The target is a helix-turn-helix protein from Chitinophagaceae, possibly a single domain of a longer chain. Its binding site spans several helices and loops, with a hydrophobic middle and charged edges.

Target sequence: MLRLVSQPSMDKEQKLILQKKLGARLQQLRESQKLALRELSYRCNLDHSKIGKIEKGRMNITLNTLFELSDALQVHPRDLFEFDVEPVVAVAVAE

The starting design is a 64-residue minibinder: SLLEEVRREVDEAVRNPTPESGRRAERAYYRLLGEEPEELSDEELLTLGMSTEEVKAFLRARNA

Modelled complex:
């Protein structure tokens, strides 16, 4: 039995996936330096609760905030984007 | 890919911090997210690639 179901906007699902991957990458980099959330918060203008939410993909994060975090972690901002996010769920151009 | 575009534009914004390079990085980032870019001032775009210490120095020099 084949069932076709309309999906919600792809941009909302793509955004959630990306926020989770960005957060996980941030957590990976922070933990590789053995930093607690509060210790990282002392190096930037973000409190540890906000950093925690960002790592869990639970809030929007601006590029400016990503740059602040990369500076606090002493990594290149590009390093926060070193993950795989290429789902093959293309916008079907079947016409 | 959009992710590779973000990596390139972010790298450029760090290498050559100008309002233009910051704007390109911001656009690439929001395209990756599938959202409309937020309007940032030229100052915010210029400082995007700066460290915290560089931003403080920049703001002090401007306000002197």
């Amino acid at each position: 039995m084949l069932r076709l179901v309309s999906q919600p906007s792809m941009d909302k699902e793509q955004k959630l996936i990306l926020q989770k991957k960005l957060g996980a990458r941030l957590q990976q980099l922070r933990e590789s330096q053995k930093l607690a959330l509060r210790e990282l918060s002392y190096r930037c203008n973000l409190d540890h609760s906000k950093i925690g939410k960002i790592e869990k993909g639970r809030m929007n994060i601006t590029l400016n905030t990503l740059f602040e975090l990369s500076d606090a972690l002493q990594v290149h901002p590009r390093d926060l984007f070193e993950f795989d996010v290429e789902p093959v769920v293309a916008v079907a151009v079947a016409e | 890919s959009l992710l590779e575009e973000v990596r390139r534009e972010v790298d450029e914004a760090v290498r050559n911090p100008t309002p233009e390079s910051g704007r390109r990085a911001e656009r690439a980032y929001y395209r990756l997210l599938g959202e409309e870019p937020e309007e940032l001032s030229d100052e915010e775009l210029l400082t995007l690639g700066m460290s915290t210490e560089e931003v403080k120095a920049f703001l002090r020099a401007r306000n002197a």

On the target, Leu63, Leu66, Phe67, Pro77 and Phe81 form the middle of the site. Lys15 and Leu18 lie to one side, and Asp71, His76, Arg78 and Glu82 line other edges. All structures and outcomes here are computed predictions, untested by experiment. Each trial makes replacements in the binder, starting from the best design so far, and they carry forward only if the prediction improves.

Q: What verdict would you give Leu33 to Asp with Ser51 to Arg for binding the target?

A: Neutral; predicted binding is flat, so the starting design stays. Leu33, in helix 2, rests against the target's Leu18, a hydrophobic contact that Asp gives up. In a loop, Ser51 only grazes the target, whereas Arg hydrogen-bonds to its Asn64 and lies along Phe67, Glu68 and Asp71. Loss and gain may cancel.

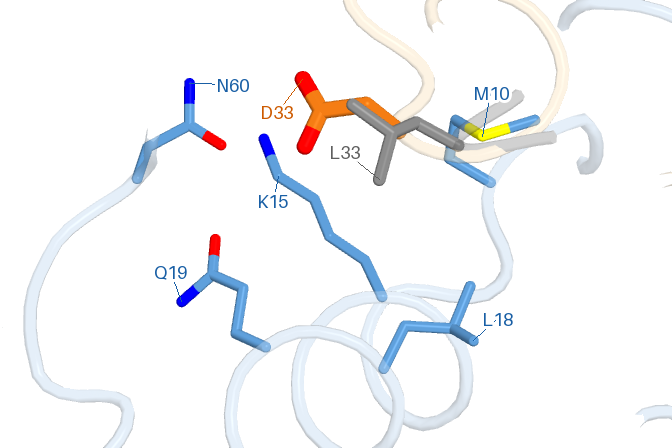
Leu33 to Asp, with the old side chain gray, the new one orange, and target residues including Lys15 and Leu18 blue. Dashes in these pictures mark polar contacts in a single prediction; the text goes by what most predictions agree on, which may be fewer bonds.

Q: In which direction do Val10 to Leu and Leu33 to Met push binding?

A: Downward, in the prediction. Val10, in helix 1, sits against the target's Phe67, Pro77 and Arg78. The larger Leu reaches Leu66 and Phe81 but leaves Arg78, while Met33 loses the target's Leu18. The binder shifts, bringing its Arg7 near the like-charged target Arg78. Extra bulk at position 10 may disturb the fit, though either replacement could be responsible.

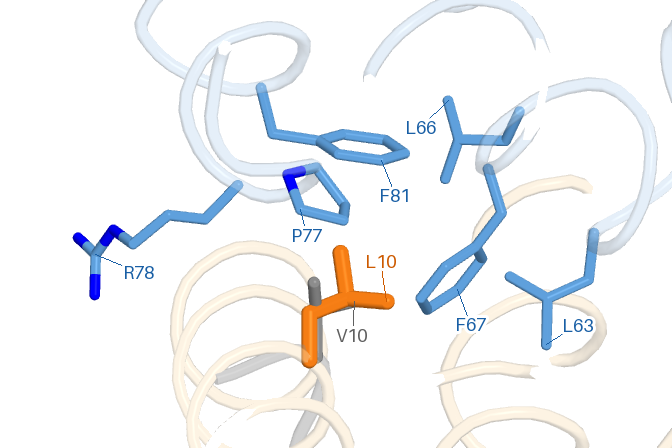
Val10 to Leu among the target's Leu66, Phe67, Pro77, Arg78 and Phe81.

Q: Is binding lower or higher after Tyr29 to Phe and Leu48 to Ala?

A: Lower, as modelled. Tyr29, in helix 2, lies against the target's Thr62, Leu63, Leu66 and Phe81 and hydrogen-bonds to the backbone of Ile61. Phe keeps the ring contacts but has no hydroxyl for that bond. In helix 3, Ala48 is too short to reach the target's Leu63, Asn64 and Phe67 as Leu does. The binder also moves, and its Glu35 loses a salt bridge to the target's Lys15.

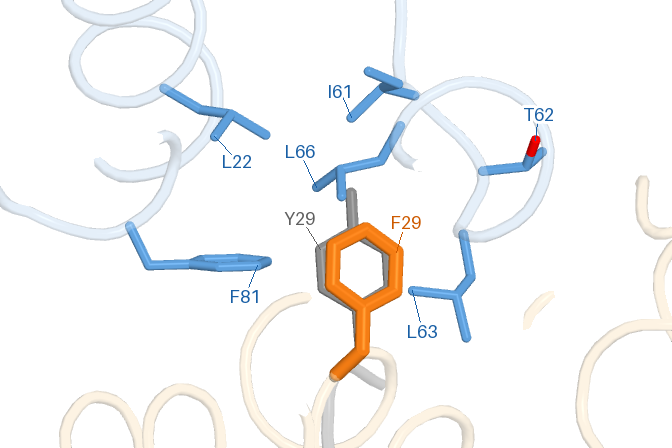
Tyr29 to Phe beside the target's Ile61, Leu63, Leu66 and Phe81.

Q: Is the variant with Glu26 to Asn and Leu48 to Met worse at binding than the best design so far?

A: No, it is predicted to be better, and both replacements carry forward. Met48 keeps the target's Leu63 and Phe67 and lets go of Asn64. Position 26, in helix 2, just brushes the target's Leu63 before and after. Flexible Met may suit this hydrophobic patch, or removing a charge nearby may help, but the contacts do not settle it.

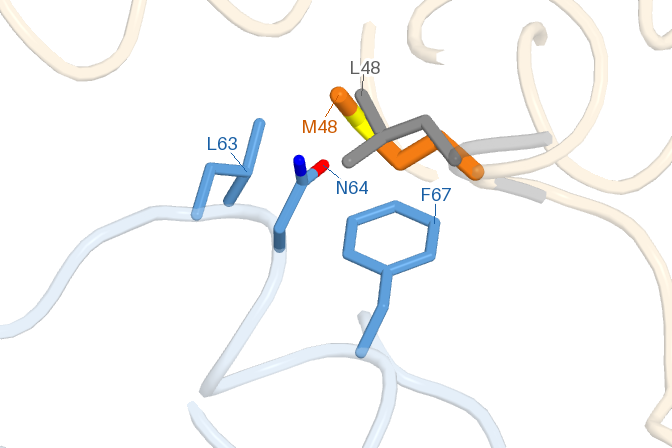
Leu48 to Met near the target's Leu63, Asn64 and Phe67.

Q: Would ordering Gly34 to Asn with Thr52 to Asn give me a better binder than I have now?

A: No, an equivalent one is expected, and neither is kept. Thr52, in helix 4, hydrogen-bonds to the target's Asp71. Asn preserves that link and adds bonds to the backbone of the target's Arg43 and Glu68, while loop position 34 remains marginal. Polar bonds at an edge may do little more than replace bonds to water.

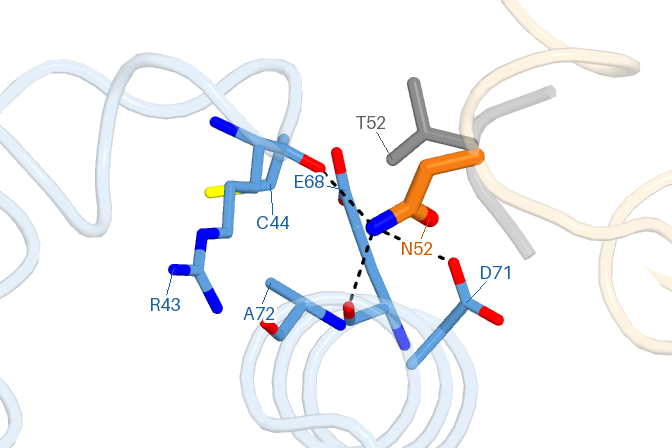
Thr52 to Asn near the target's Arg43, Glu68 and Asp71, with the old binder laid onto the new pose.

Q: How would you judge Arg7 to Phe with Glu44 to Phe for binding?

A: Strongly unfavourable; predicted binding drops sharply. The variant cannot be placed on the target reliably, so its contacts are unknown. Arg7, in helix 1, forms a salt bridge with the target's Glu82 and hydrogen-bonds to the backbone of Phe81 and Phe83, which a Phe side chain cannot do. Glu44, in helix 3, only skims the target's Asn64, making position 7 the likelier cause.

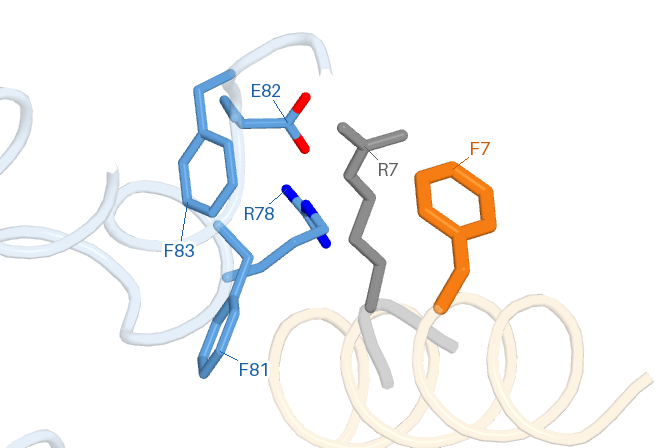
Arg7 to Phe near the target's Phe81, Glu82 and Phe83, with the variant laid onto the earlier design's pose.

Q: Which way do Val10 to Ala, Asp11 to Glu and Met48 to Ile move binding?

A: Nowhere; the prediction stays put, and none is kept. Ala10 retains the target's Phe67 and Arg78 but loses Pro77. Next to it in helix 1, Glu11 trades a hydrogen bond to the target's His76 for a salt bridge with Arg78. Ile48 covers the same residues as Met. These positions seem tolerant of modest changes, although the effects could offset each other.

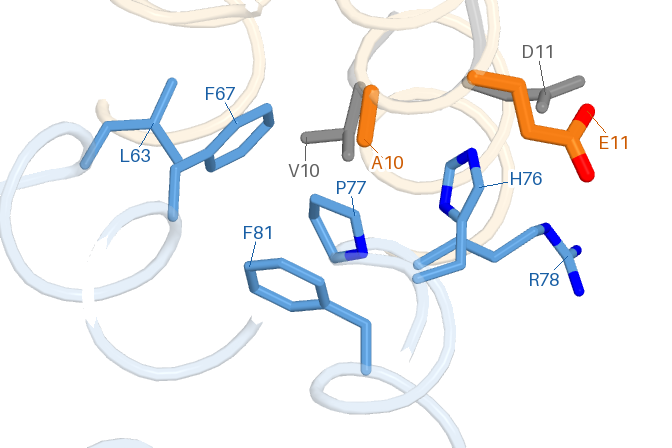
Val10 to Ala and Asp11 to Glu beside the target's Phe67, His76, Pro77 and Arg78.

Q: Does binding end up lower or higher after Val10 to Ala, Tyr29 to Leu and Met48 to Ile?

A: Much lower in the prediction, with no dependable binding arrangement. Ala10 and Ile48 are tolerated in the previous trial, albeit alongside Glu11, so suspicion falls on Leu29. It lacks both Tyr's broad ring and the hydroxyl suited to bonding with the target's Ile61 backbone.

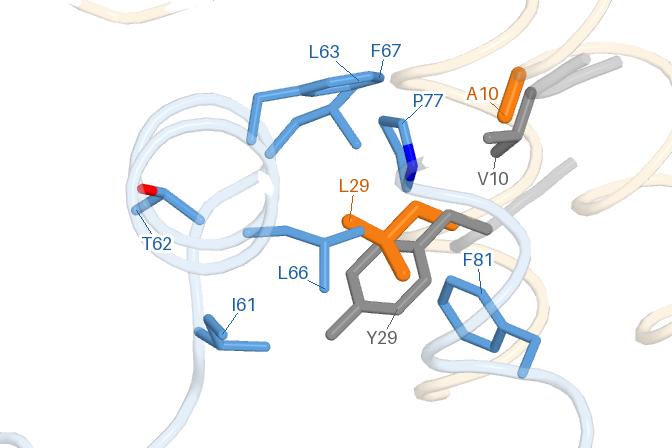
Tyr29 to Leu and Val10 to Ala, with the target's Ile61, Leu63, Phe67 and Phe81.

Q: Does the variant with Arg27 to Glu and Phe58 to Tyr bind worse than the best design so far?

A: No, it is computed to bind better, and both replacements carry forward. Neither position 27 in helix 2 nor position 58 in helix 4 makes lasting contact with the target, before or after. The contacts do not explain the gain; an effect on the binder's own fold or charge is possible.

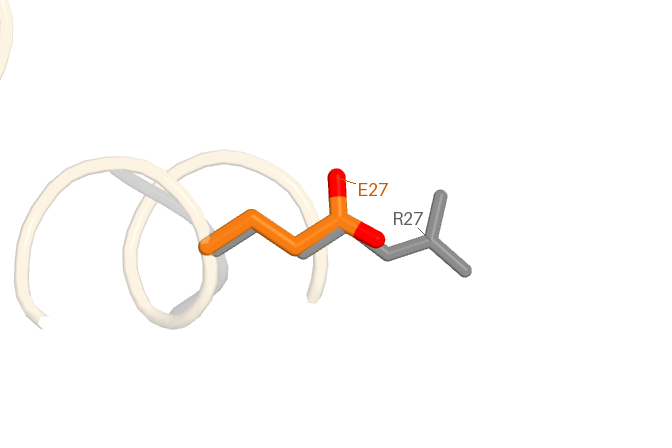
Arg27 to Glu, with no target residue close enough to be drawn.

Q: Would I get a better binder by ordering Asn26 to Glu with Arg31 to Ala?

A: No, a far worse one is predicted. Both sit in helix 2, where position 26 still only brushes the target's Leu63 and position 31 stays clear. Yet the binder repositions, separating its Val10 from the target's Arg78 and its Glu35 from Lys15. Restoring a negative charge next to the binder's Glu27 might be unhelpful, but the direct contacts offer no explanation.

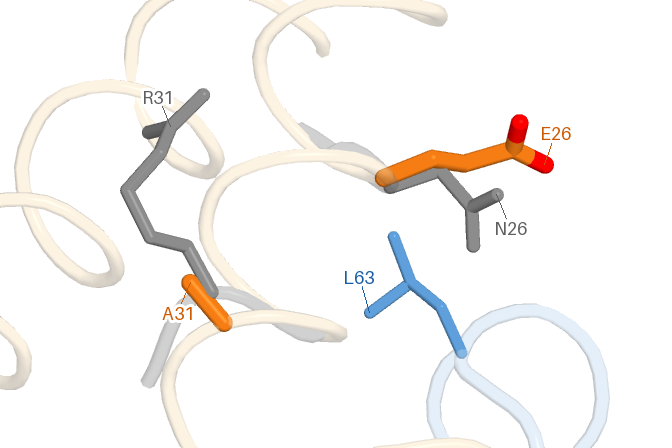
Asn26 to Glu and Arg31 to Ala, with the target's Leu63.

Q: What is your verdict on Glu35 to Arg with Glu38 to Asp?

A: Very unfavourable; modelled binding falls a long way. Both lie in the loop after helix 2. Reversing the charge at position 35 removes the salt bridge with the target's Lys15, and Asp38 loses a faint contact with its Thr62. The binder settles differently, pulling Met48 off the target's Leu63 and Phe67 and breaking Thr52's bond to the target's Asp71. The salt bridge may help hold the binder in register.

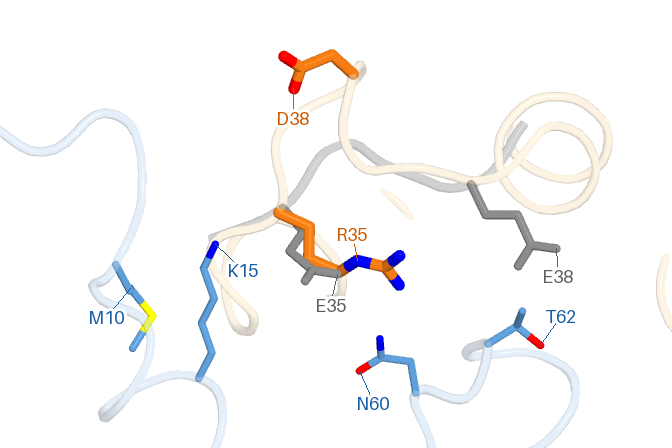
Glu35 to Arg and Glu38 to Asp near the target's Lys15, Asn60 and Thr62.

Q: In which direction do Leu32 to Ile and Glu36 to Gln send binding?

A: Downward, by the prediction. Ile32, in helix 2, keeps Leu's contact with the target's Leu18 and adds Met10, while loop position 36 stays off the target. The contacts do not account for the drop. Ile branches close to the backbone and may suit this helix less well, or the lost negative charge may matter.

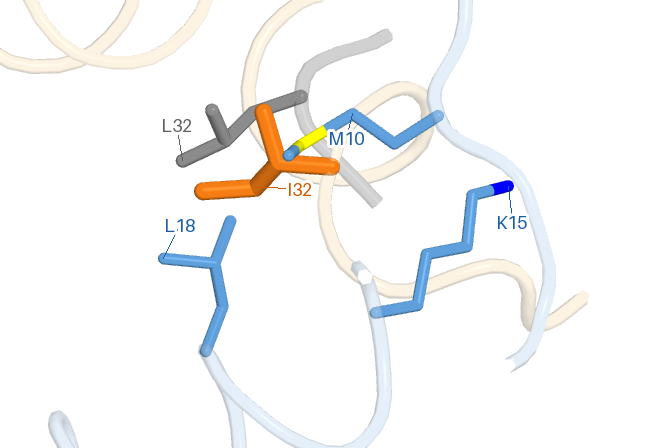
Leu32 to Ile near the target's Met10, Lys15 and Leu18.

Q: Is binding lower or higher after Arg31 to Ala, Leu32 to Met and Leu45 to Tyr?

A: Higher, as computed, and all three carry forward. Met32 meets the target's Leu18 just as Leu does, and neither Ala31 nor Tyr45, in helix 3, holds a contact with the target. Unbranched Met may fit more easily, but no single replacement can take the credit. Ala31 is tolerated here, which points toward Glu26 in their earlier pairing.

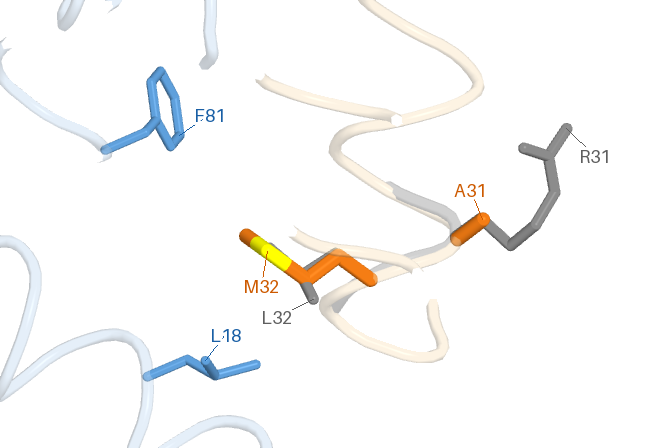
Leu32 to Met and Arg31 to Ala, with the target's Leu18 and Phe81.

Q: Is the variant with Arg7 to Met and Ala25 to Gln a worse binder than the best design so far?

A: Yes, it is predicted to be much worse. Met7 still touches the target's Phe81 but forfeits the Glu82 salt bridge and the backbone hydrogen bonds. Gln25, in helix 2, reaches the target's Leu63 and Phe67, while the binder's Val10 loses Phe67. The missing charged tip of Arg7 is a likely cause, though polar Gln may also intrude on the hydrophobic patch.

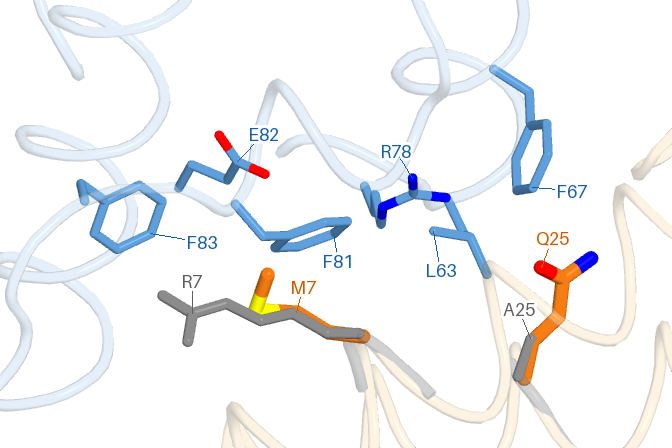
Arg7 to Met and Ala25 to Gln, with the target's Leu63, Phe67, Phe81 and Glu82.

Q: Would ordering Leu3 to Phe with Glu35 to Arg improve on the binder I have now?

A: No, a much weaker binder is expected. Leu3, early in helix 1, nestles against the target's Phe81, Phe83 and Val85. Phe loses Phe81, and the binder's Arg7 loses its bonds to the target's Glu82 and Phe83, perhaps displaced by the larger ring. Arg35 hydrogen-bonds to the target's Asn60 instead of pairing with Lys15. Both ends of the interface suffer.

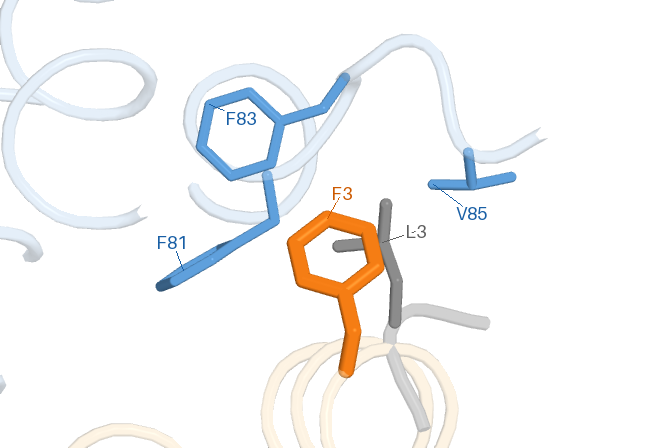
Leu3 to Phe beside the target's Phe81, Phe83 and Val85.

Q: What verdict would you give Tyr29 to Met with Glu35 to Gln?

A: Highly unfavourable; predicted binding goes down steeply. Met29 keeps most of Tyr's neighbours but loses the target's Phe81 and the bond to the Ile61 backbone. Gln35 takes up a bond to that backbone, yet, being uncharged, gives up the salt bridge with the target's Lys15. The new bond apparently cannot cover these losses.

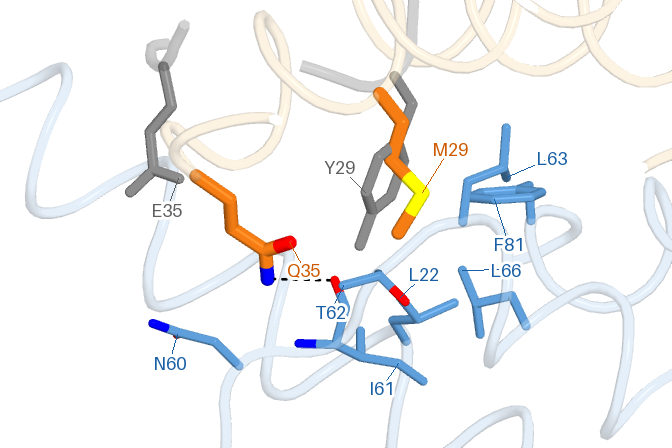
Tyr29 to Met and Glu35 to Gln near the target's Asn60, Ile61, Leu63 and Phe81.

Q: Which way do Arg7 to Phe and Gly49 to Ala push binding?

A: Far downward, as modelled. Phe7 touches only the target's Arg78, abandoning Phe81, Glu82 and Phe83. Ala49, in the loop after helix 3, gains contact with the target's Phe67. Large predicted losses accompany removal of Arg7 with different partner replacements, suggesting that its polar bonds outweigh its uneasy closeness to the target's Arg78.

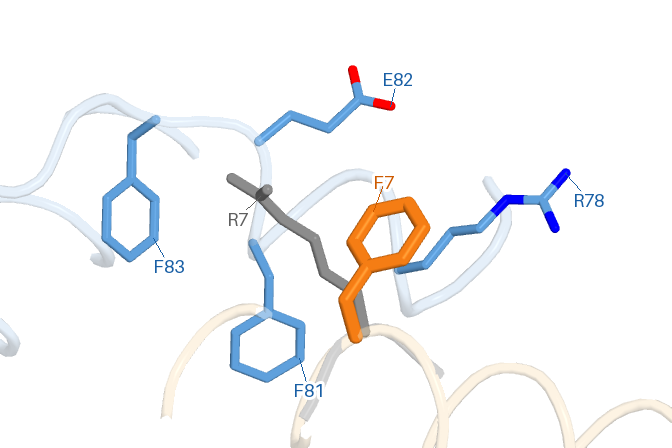
Arg7 to Phe beside the target's Arg78, Phe81, Glu82 and Phe83.

Q: Is binding lower or higher after Val14 to Arg and Tyr29 to Leu?

A: Far lower, in the prediction. Arg14, in helix 1, keeps Val's contacts with the target's His76 and Pro77, adding Phe67 and a salt bridge to Asp71. Leu29 retains only the target's Leu63 and Phe81, without the Ile61 bond. The binder's Leu33 and Glu35 also part from the target's Leu18 and Lys15. Losing Tyr is the probable cause, since every variant without it fares worse.

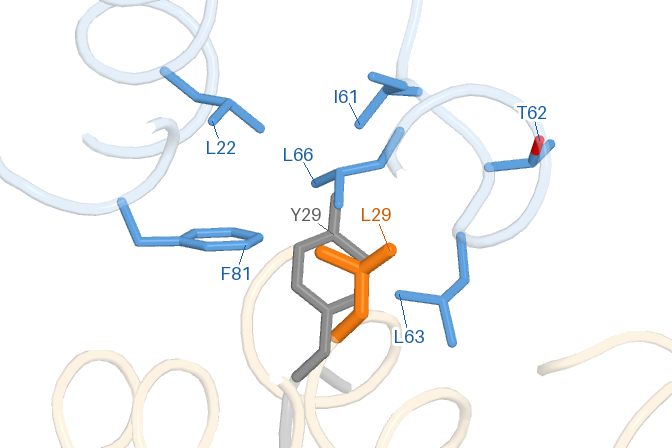
Tyr29 to Leu among the target's Ile61, Leu63, Leu66 and Phe81.

The best design overall comes from the thirteenth trial and carries Glu26 to Asn, Arg27 to Glu, Arg31 to Ala, Leu32 to Met, Leu45 to Tyr, Leu48 to Met and Phe58 to Tyr. It is predicted to bind far better than the start, with a confidently modelled interface.

Final sequence: SLLEEVRREVDEAVRNPTPESGRRANEAYYAMLGEEPEELSDEEYLTMGMSTEEVKAYLRARNA

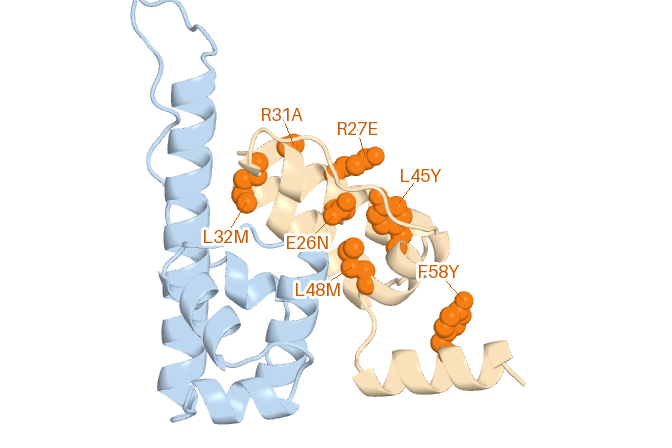
The whole final complex, with the target pale blue, the binder pale orange and side chains that differ from the start as orange spheres.

Because the replacements come in groups, the target's preferences are inferences. The predictions most consistently favour three binder residues: Arg7 for the target's Glu82 and nearby backbone, Tyr29 to cover the hydrophobic middle while bonding to the target's Ile61 backbone, and negatively charged Glu35 opposite the target's Lys15.

Around these, they favour moderately sized hydrophobic side chains on the binder: Leu3 and Val6 by the target's Phe81, Val10 and Val14 by its Pro77, Met32 by its Leu18, and Met48 over its Leu63 and Phe67. At the edges, an acidic binder residue 11 suits the target's Arg78, and a hydrogen-bonding residue 52 suits its Asp71. The predictions argue against trading Arg7, Tyr29 or Glu35 for new contacts elsewhere and, more tentatively, against extra bulk at binder positions 3 and 10, Glu at 26, Ile at 32 and Ala at 48.